# Remodelling an antibody Fv against the RelE toxin

## The site and the starting interface

The target was RelE, the bacterial addiction module toxin, which cleaves messenger RNA on the ribosome. The binder was an antibody Fv, a VH and VL pair.

The site poses a mixed chemical problem. A strand bearing Ile5, Ile6 and Ile7 runs beside helices that offer Leu15 and Leu33, so part of the surface is greasy. Around it lie charges of both signs: Lys16, Lys26 and Lys80 against Glu4, Glu9, Glu37 and Asp83. A binder has to cover the first without mismatching the second.

In the starting model, VL CDR1 and CDR2 covered most of the greasy patch, through Phe31, Tyr50, Phe52 and Leu53. VH reached the N-terminal strand through Arg97, Arg99 and Tyr101, and the loop around Lys80 and Asn81 through CDR1 and CDR2. The structures and the binding outcomes below were all inferred by computation; none was measured. Residues are numbered sequentially along each chain shown.

Target sequence: MKYEIIITEPFGRKLKKLRKKYPNIKNDLSELLSDMESSGVSGVPIPGLYNKVFKIRAASSDMKRGKSGGYRVVCYADDKNCDIYLLTLYAKTKNENIPVRDIQAVLKELGLNIPDD

Starting binder: VH: EVQLQESGPSLVKPSQTLSLTCSVTGDSVTRGYWSWIRKFPGNKLEYMGYIDSEGDTFYHPSLKSRISITRDTSKNQYYLQLNSVTTEDTATYYCARGRLYYWGQGTSVTVSS VL: DIVLTQSPATLSVTPGDSVSLSCRASQSIDFQLHWYQQKSHESPRLLIKYAFLRSSGIPSRFSGSGSGTDFTLSINSVETEDFGMYFCQQVHTELFTFGGGTKLEIK

Predicted complex (target, then binder):
């Protein structure tokens, strides 16, 4: 089943910022995005977001030291409509986790609801 | 692989209803978005609307009073109905999957007396 | 409505030339732009998604760039099968709109 990737405005802002430091970031993300379109999200669910929001790792050709860094893509999956919304993006050079409150703020900005249980 | 095929009349008289069928293989119409687009003489493309996985629709505002998009999940088909057509509705009509990743072959429709 | 203005309307080139096609949006649409190729008597073929992401099976001579309001489709070393119409499409809003097209033709 094919999914559509939706690059959201918050994600786009992060991409523009990171591209200044990591010029190959668009190429580095391309394989990940193509895989998600073909197979859906295979990342780690973020706790407290009801299996709708995932963190996925992408290698960076620009981050030569360690290679354990890379990028983290946070996305929201709408399996019924086969949409994957890219919410935010960050370089894993120092910070390991993005606060759930920051993700919730992005979801609110986009009008994406997390179902209450 | 998703495949879409349009079918329907090639000639419709003014004031009548244009009815087109999109037959889908390789995916289920119960998932994703299913769209109609038309290309006018002169190469102008117009997005007409979609039906989503829950059966909810979105229509181009200029068409909202006369367009209907529906589906039959048992046949894996979805449909375009455009009421009260005029010669200005003469176009090639395409069905498409999602935000236009996959297009059908297109079907030419002429509205003429 | 978001208006997309494509330029030039027609681009005449010789196979082997490298070309750039422009699409300008009436307001910022971030990366929310797709590029299509349509040859005579064929349906549109998706080339580039979200300004920069090449669609599956599209040759590497096609590339996209830009964000915000100004977008470019580049074709490095045009081949004879590349002649035809090129359209941009915005997907920033649910009311998708298309540019008027650029015809790429043999000189």
């Amino acid at each position: 089943m094919k999914y559509e990737i939706i690059i959201t405005e918050p994600f786009g802002r992060k991409l523009k910022k990171l591209r200044k430091k990591y010029p190959n970031i668009k190429n580095d993300l391309s394989e990940l995005l193509s895989d998600m379109e073909s197979s859906g999200v295979s990342g780690v669910p973020i706790p407290g977001l009801y299996n709708k929001v995932f963190k996925i790792r992408a290698a960076s050709s620009d981050m030569k030291r360690g290679k354990s860094g890379g990028y983290r893509v946070v996305c929201y999956a709408d399996d019924k409509n086969c949409d994957i919304y890219l919410l935010t993006l960050y370089a894993k050079t120092k910070n390991e986790n993005i606060p759930v409150r920051d993700i919730q703020a992005v979801l609110k900005e986009l009008g994406l609801n997390i179902p209450d249980d | 692989e998703v495949q879409l095929q349009e079918s329907g009349p090639s000639l419709v008289k003014p004031s009548q209803t244009l009815s087109l069928t999109c037959s889908v293989t390789g995916d289920s119409v119960t998932r994703g978005y299913w769209s109609w687009i038309r290309k006018f003489p002169g190469n102008k493309l117009e997005y007409m609307g979609y039906i989503d996985s829950e059966g909810d629709t979105f229509y181009h505002p200029s068409l909202k009073s006369r367009i209907s998009i529906t589906r039959d999940t048992s046949k894996n088909q979805y449909y375009l109905q455009l009421n009260s057509v005029t010669t200005e509705d003469t176009a090639t009509y395409y069905c498409a999957r999602g935000r236009l990743y996959y297009w059908g072959q297109g079907t030419s429709v002429t509205v003429s007396s | 409505d978001i208006v997309l203005t494509q330029s030039p309307a027609t681009l005449s080139v010789t196979p082997g030339d490298s070309v750039s096609l422009s699409c300008r949006a009436s307001q910022s649409i971030d990366f929310q732009l797709h590029w299509y190729q349509q040859k005579s008597h064929e349906s549109p073929r998706l080339l580039i998604k979200y300004a920069f992401l090449r669609s599956s099976g599209i040759p590497s001579r096609f590339s996209g760039s830009g964000s915000g309001t100004d977008f470019t489709l580049s074709i490095n070393s045009v081949e004879t099968e590349d002649f035809g119409m090129y359209f941009c499409q915005q997907v920033h809003t649910e009311l998708f709109t298309f540019g008027g097209g650029t015809k790429l033709e043999i000189k």

Each trial altered the template, meaning the best-ranked design up to that point.

## CDR-H1 and CDR-L2

Trial 1 combined the swaps VH G32A/VL F52W. With both applied, contact with the target was predicted to strengthen plainly, and the pair entered the template. VH Ala32 kept the backbone hydrogen bond to Lys80 and added contact with Cys82. VL Trp52 held the Ile7, Leu15 and Lys26 contacts of the old phenylalanine and extended to Ser30 and Leu33. The larger aromatic surface probably helped, though the swaps were not separated.

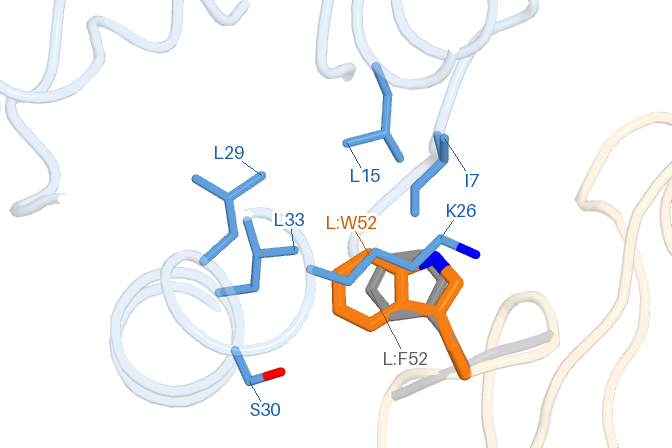
Close-up of VL F52W, with the old side chain in gray, the new one in orange and target residues including Leu15, Lys26, Ser30 and Leu33 in blue. Throughout, dashed lines are the polar contacts of just the one model drawn; the description keeps to bonds found in a majority of the models.

Trial 2 combined VH R31A/E54D, both facing the Lys80 loop. The predicted verdict was destabilizing for binding, and the template stood. Arg31 had lain against Met1 and Cys82; Ala31 made only marginal contact there. Asp54 preserved the salt bridge with Lys80. Nearby, Ala32 lost its backbone bond to Lys80 and Tyr33 its bond to Asn81. The loss of the long Arg31 side chain is the likelier cause, since the charge pair at 54 survived.

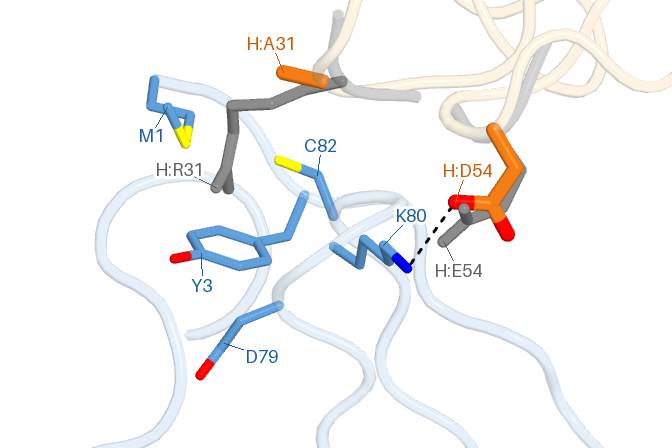
Close-up of VH R31A/E54D beside target residues Met1, Lys80 and Cys82.

Trial 3 combined VL Q32E/W52F. Introduced together, they were predicted to weaken binding, and neither was kept. The Gln32 side chain had hydrogen-bonded to the backbone of Ile7; Glu32 made no lasting contact. Phe52 still covered Ile7, Leu15 and Lys26 but no longer reached Ser30 or Leu33. VL Asp30 also lost its salt bridge with Lys16. Reduced aromatic surface at 52 plausibly contributed, but the change at 32 may have mattered as much.

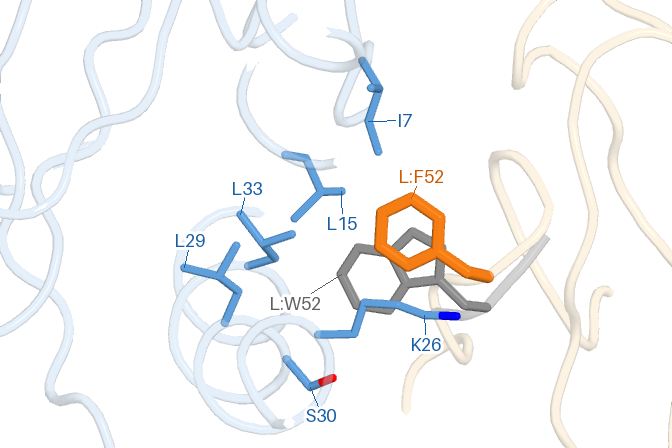
Close-up of VL W52F beside target residues Leu15, Lys26, Ser30 and Leu33.

## CDR-H2, the VL framework and CDR-H3

Trial 4 combined VH E54W/VL K49P. The pair was predicted to decrease affinity for the target by a large margin, and the template was unchanged. Trp54 gave up the salt bridge with Lys80 and hardly met that residue. Pro49 lost both the salt bridge and the packing that Lys49 had made with Glu37, and neighbouring Tyr50 lost its hydrogen bond to the backbone of Ile5. New contacts from VH Tyr101 and VL Ser55 to Glu37 did not compensate. Two charge pairs vanished at once, which may explain the size of the drop.

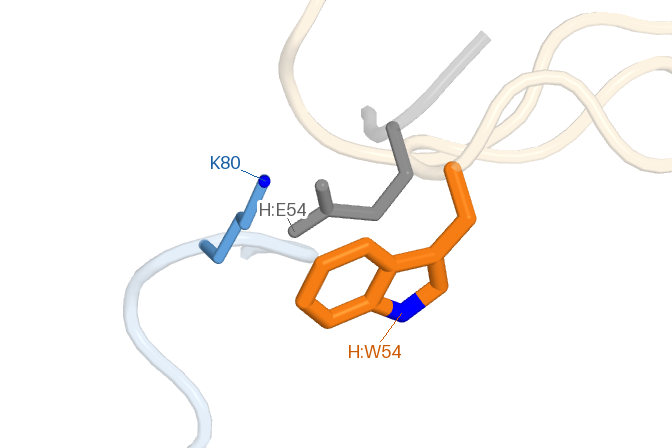
Close-up of VH E54W beside target residue Lys80.

Trial 5 combined VH A32S/G98A. The variant was flagged as probably looser than the template, which was retained. Ser32 reproduced the contacts of Ala32, and Ala98 gained packing against Glu4. Elsewhere, Tyr33 lost its hydrogen bond to Asn81 and Tyr101 its bond to Glu37. The contacts at the swapped positions do not account for the result.

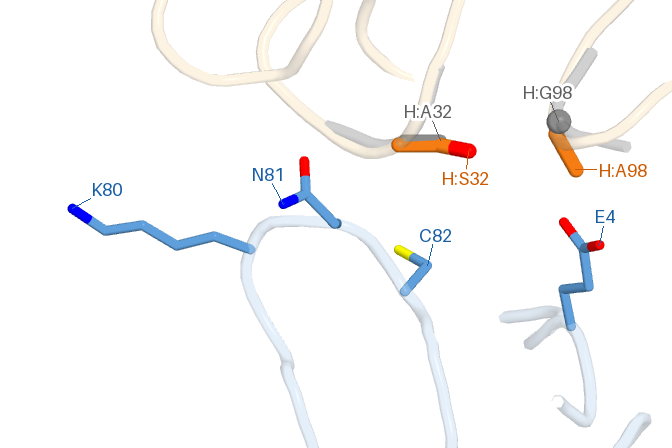
Close-up of VH A32S/G98A beside target residues Glu4, Lys80, Asn81 and Cys82.

Trial 6 combined VH R97Y/VL W52D. By prediction, the interaction was undermined, and the pair was dropped. Tyr97 still hydrogen-bonded to the backbone of Lys2 and also lay against that residue. Asp52 exchanged the whole packing surface of Trp52, from Ile7 to Leu33, for salt bridges with Arg19 and Lys26. A small charged side chain probably cannot replace an aromatic one over this greasy patch, although VH contacts to Ile6 and Lys2 were lost as well.

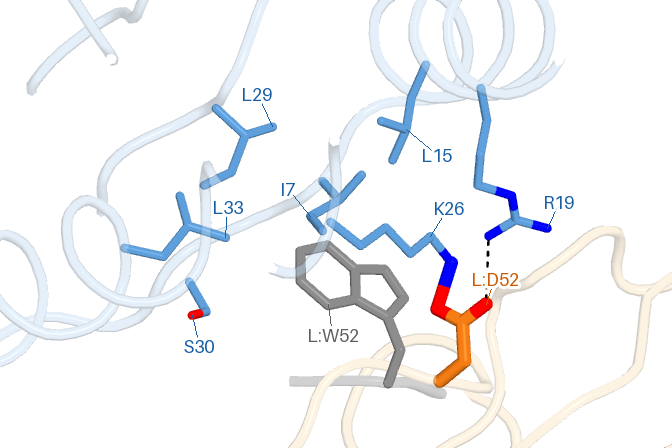
Close-up of VL W52D beside target residues Ile7, Leu15, Arg19, Lys26 and Leu33.

## CDR-L1 and the VH tyrosines

Trial 7 combined VL F31E/K49F. With both in place, contact with the target was predicted to persist essentially unchanged, so the template stayed as it was. Phe31 had covered Gly12, Leu15, Lys16 and Lys26; Glu31 formed a salt bridge with Lys26 instead. Phe49 lost the charge pair with Glu37 but packed against it and Ile5. The new charge pair at 31 may have offset the lost aromatic contact.

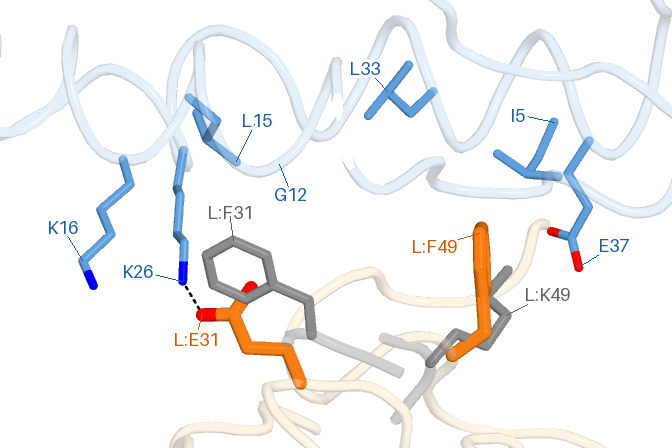
Close-up of VL F31E/K49F beside target residues Ile5, Leu15, Lys26 and Glu37.

Trial 8 combined VH S53T/VL F31W. The predicted verdict was strongly destabilizing, and neither swap was carried forward. Thr53 stayed against Lys80 and Asn81 but lost both hydrogen bonds to Asn81, one from the backbone and one from the side chain. Trp31 met only Gly12 and Lys26, losing Leu15 and Lys16, and Asp30 gave up its salt bridge with Lys16. The larger indole may have fitted poorly where the phenyl ring had sat.

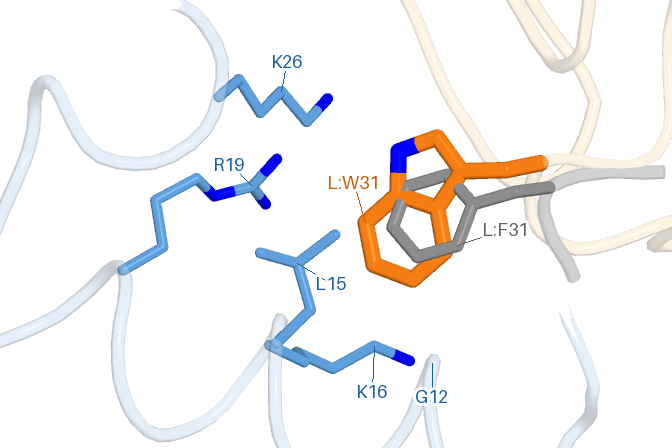
Close-up of VL F31W beside target residues Gly12, Leu15, Lys16 and Lys26.

Trial 9 combined VH Y33W/Y101I. Binding was predicted to stay about the same, and the template did not change. Trp33 kept its packing on Asn81 and exchanged a hydrogen bond there for one to Asp83. Ile101 remained against Glu4 but, having no hydroxyl, lost the bond to Glu37. Arg31 gained a hydrogen bond to Tyr3. These gains and losses plausibly balanced.

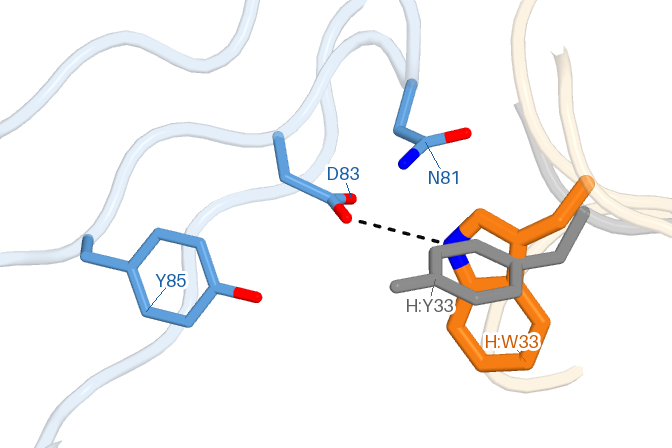
Close-up of VH Y33W beside target residues Asn81, Asp83 and Tyr85.

Trial 10 combined VH R31Y/Y101M. The pair was predicted to leave affinity roughly unchanged, and it was not adopted. Tyr31 covered Met1 and Cys82, as the arginine had, and added Lys80. Met101 made only slight contact with Glu4 and Glu37, and the salt bridge from Glu54 to Lys80 disappeared. The broad aromatic side chain at 31 probably stood in for the arginine's packing.

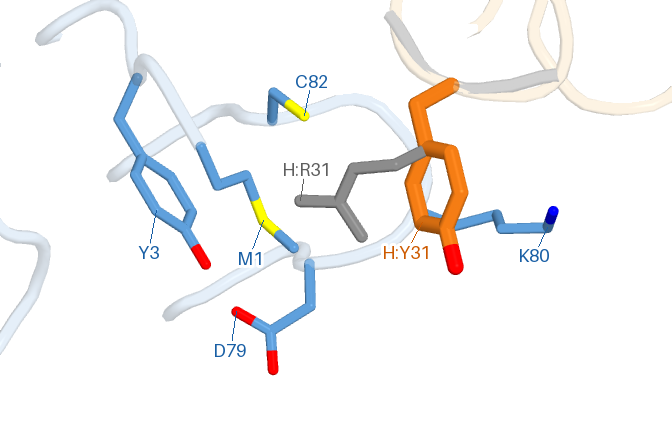
Close-up of VH R31Y beside target residues Met1, Lys80 and Cys82.

## The strand edge and the Lys80 loop

Trial 11 combined VH A32N/VL W52E. The variant was flagged as probably far looser than the template, which remained in place. Asn32 kept the existing contacts and added a side-chain hydrogen bond to the backbone of Lys2. Glu52 formed a salt bridge with Arg19 and rested on Lys26, but abandoned Ile7, Leu15, Ser30 and Leu33. The loss of greasy contact at 52 is the likelier problem, yet a cost at 32 cannot be excluded.

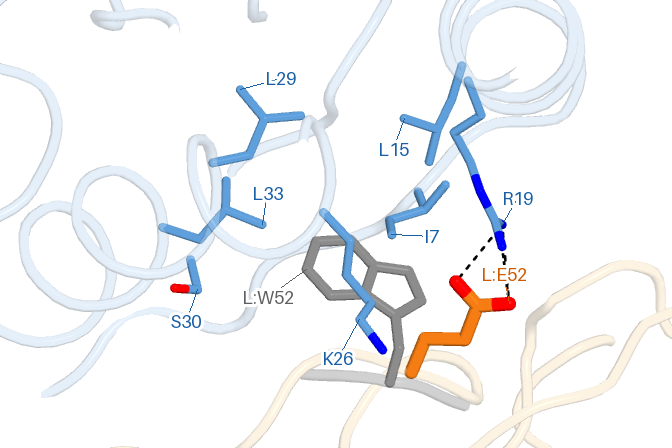
Close-up of VL W52E beside target residues Ile7, Leu15, Arg19, Lys26 and Leu33.

Trial 12 combined VH R31P/S53N. By prediction, the interaction was undermined, and the pair was set aside. Pro31 touched Cys82 but not Met1. Asn53 kept its backbone hydrogen bond to Asn81, while its side chain bonded to the backbone of Lys80 instead of to Asn81. Ala32 lost its backbone bond to Lys80. Proline restricts the backbone, which may have disturbed this loop.

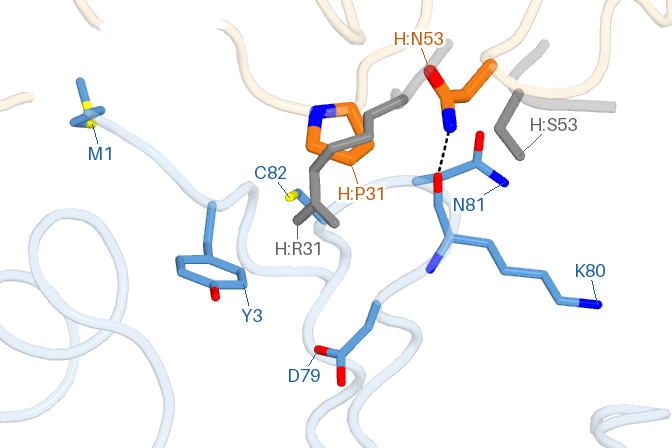
Close-up of VH R31P/S53N beside target residues Met1, Lys80, Asn81 and Cys82.

Trial 13 combined VH S53I/VL Y50I. Contact with the target was predicted to persist at about the same strength, leaving the template as it was. Ile53 lost the hydrogen bonds to Asn81, and Ile50 retained only Ile7 of the three isoleucines that Tyr50 had covered. The salt bridge from VH Glu54 to Lys80 also went. VL Trp52 gained hydrogen bonds to Ser30 and to the backbone of Lys26, which may have compensated in part.

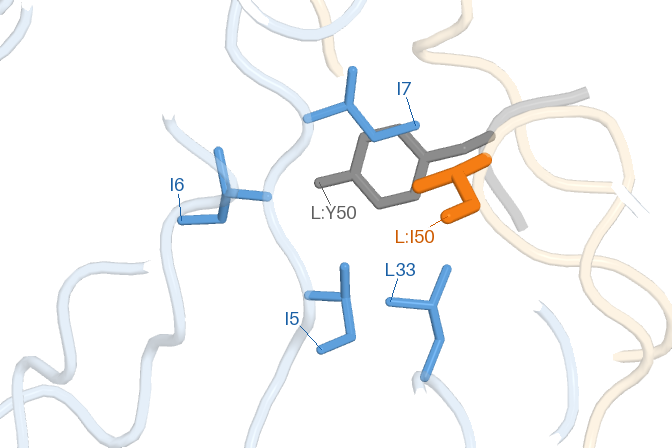
Close-up of VL Y50I beside target residues Ile5, Ile6, Ile7 and Leu33.

Trial 14 combined VH R97M/Y101F. The predicted verdict was strongly destabilizing, and the template was kept. Met97 could not replace the side-chain hydrogen bond from Arg97 to the backbone of Lys2. Phe101 stayed against Glu4 but lost the bond to Glu37. Since isoleucine and methionine at 101 had also lost that bond without a predicted penalty, the change at 97 is the likelier source, though it was never tested alone.

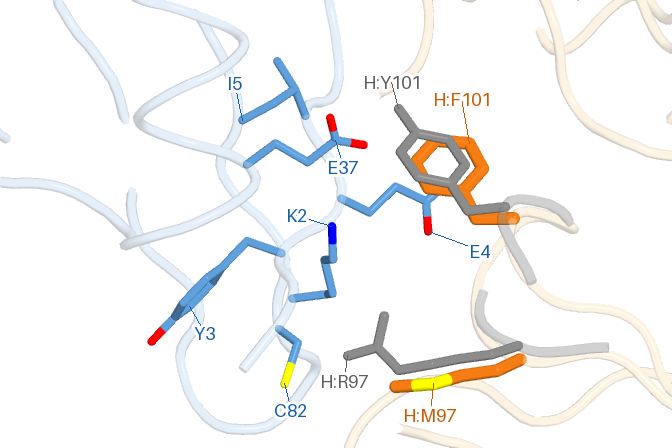
Close-up of VH R97M/Y101F beside target residues Lys2, Glu4 and Glu37.

Trial 15 combined VH A32L/VL Y50E. Together they were predicted to weaken binding severely, and neither was retained. The model gave no reliable placement for either new side chain, so individual lost contacts cannot be listed. An acid facing the isoleucines that Tyr50 had covered is a plausible liability, but the bulk of Leu32 may have contributed.

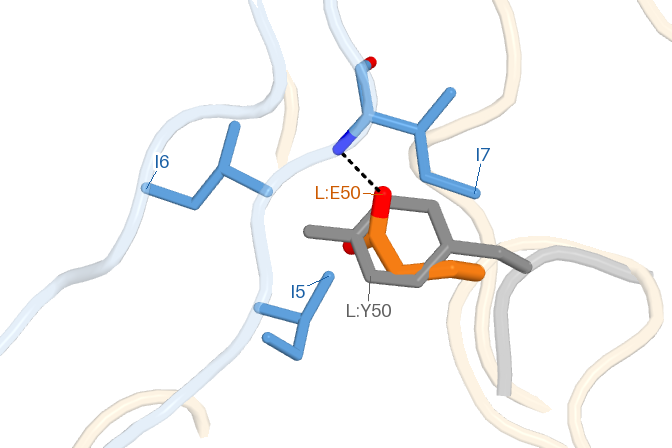
Close-up of VL Y50E beside target residues Ile5, Ile6 and Ile7.

## Asp83, the Ser34 helix and CDR-L1

Trial 16 combined VH Y33R/VL L53K. The pair was predicted to increase affinity plainly, and both swaps entered the template. Arg33 gave up Asn81 for a salt bridge with Asp83. Lys53 kept the Ser30 and Leu33 contacts of the leucine and added packing and a hydrogen bond to Ser34. There were costs: VH Arg99 lost its salt bridge with Glu4, and VL Tyr50 its bond to the backbone of Ile5. The new polar and charged contacts probably outweighed them.

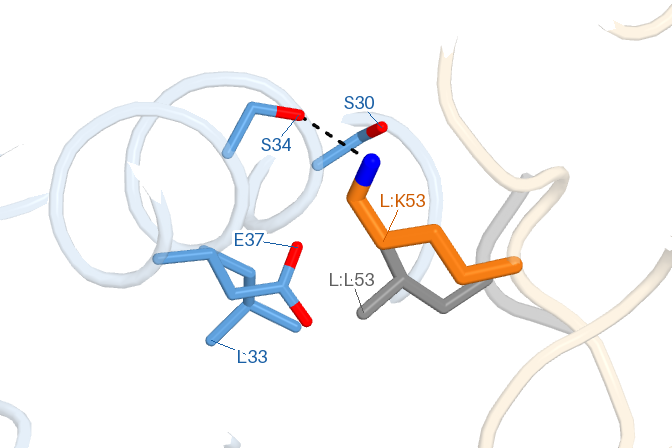
Close-up of VL L53K beside target residues Ser30, Leu33, Ser34 and Glu37.

Trial 17 combined VH L100I/VL F31V. The variant was flagged as probably looser than the template, which was left unaltered. Residue 100 had only slight contact with Glu4 before and after. Val31 kept Ile7 but lost Gly12, Leu15, Lys16 and Lys26. The smaller side chain at 31 probably left much of this surface uncovered.

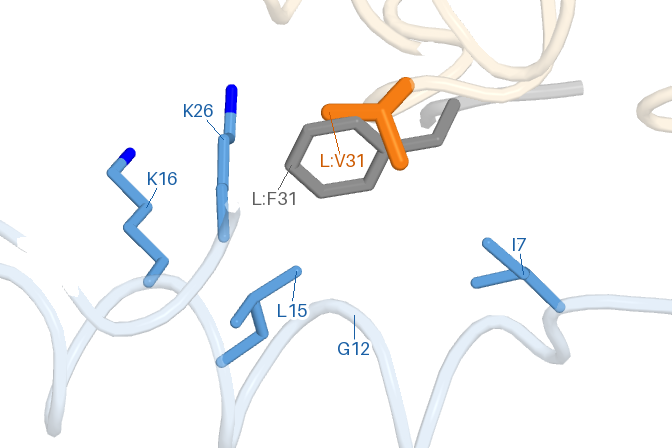
Close-up of VL F31V beside target residues Ile7, Leu15, Lys16 and Lys26.

Trial 18 combined VH R33F/VL F31G. By prediction, the interaction was severely undermined, and the template stood. Neither new residue could be placed reliably in the model. Phenylalanine cannot form the salt bridge that Arg33 made with Asp83, and glycine has no side chain to cover the patch under Phe31; either loss, or both, could underlie the result.

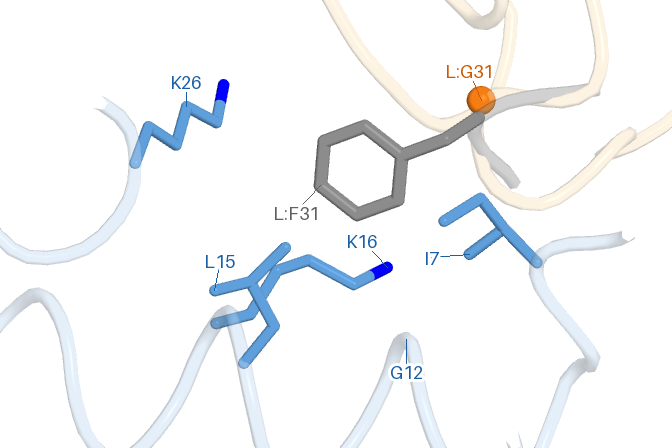
Close-up of VL F31G, laid onto the earlier design's pose, beside target residues Ile7, Leu15, Lys16 and Lys26.

The overall best was therefore the template from trial 16, carrying VH G32A/Y33R and VL F52W/L53K. It was predicted to bind far better than the starting design.

Final binder: VH: EVQLQESGPSLVKPSQTLSLTCSVTGDSVTRARWSWIRKFPGNKLEYMGYIDSEGDTFYHPSLKSRISITRDTSKNQYYLQLNSVTTEDTATYYCARGRLYYWGQGTSVTVSS VL: DIVLTQSPATLSVTPGDSVSLSCRASQSIDFQLHWYQQKSHESPRLLIKYAWKRSSGIPSRFSGSGSGTDFTLSINSVETEDFGMYFCQQVHTELFTFGGGTKLEIK

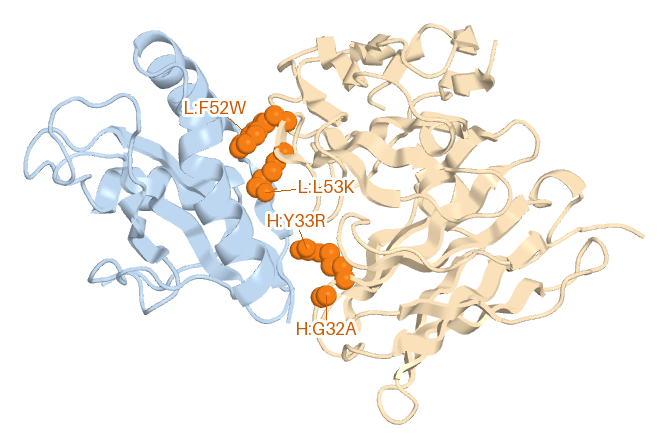
The whole final complex, with the target in pale blue, the binder in pale orange and the side chains that differ from the start as orange spheres.

## What this target wants from a binder

The predictions favor broad aromatic cover from VL over the greasy patch. Position 52 did best as tryptophan, and both acids there accompanied losses despite forming salt bridges. Position 31 favored phenylalanine: tryptophan, valine and glycine all appeared in weaker pairs, while glutamate was tolerated alongside K49F. At 50, tyrosine or isoleucine looked acceptable and glutamate risky.

Charge appears most useful where it has a clear partner. Arginine at VH 33 can meet Asp83, and lysine at VL 53 can reach Ser34 while still covering Leu33; the two arrived together, so their shares are unknown. Arginine at VH 97 is worth keeping for its bond to the backbone of Lys2, as both replacements came in weaker pairs. VL 49 tolerated phenylalanine in place of lysine, but proline accompanied a large loss.

Near the Lys80 loop, VH 32 favored alanine, with serine, asparagine and leucine all found in weaker pairs. VH 31 seems to want a long or broad side chain, arginine or tyrosine, rather than alanine or proline. Some contacts looked expendable: the bond from VH Tyr101 to Glu37 and the salt bridge from VH Glu54 to Lys80 were each lost in trials with no predicted penalty. VH 53 remains unsettled, since isoleucine was tolerated but threonine and asparagine came in weaker pairs. Because every trial changed two residues, these preferences are best treated as hypotheses for single-swap tests.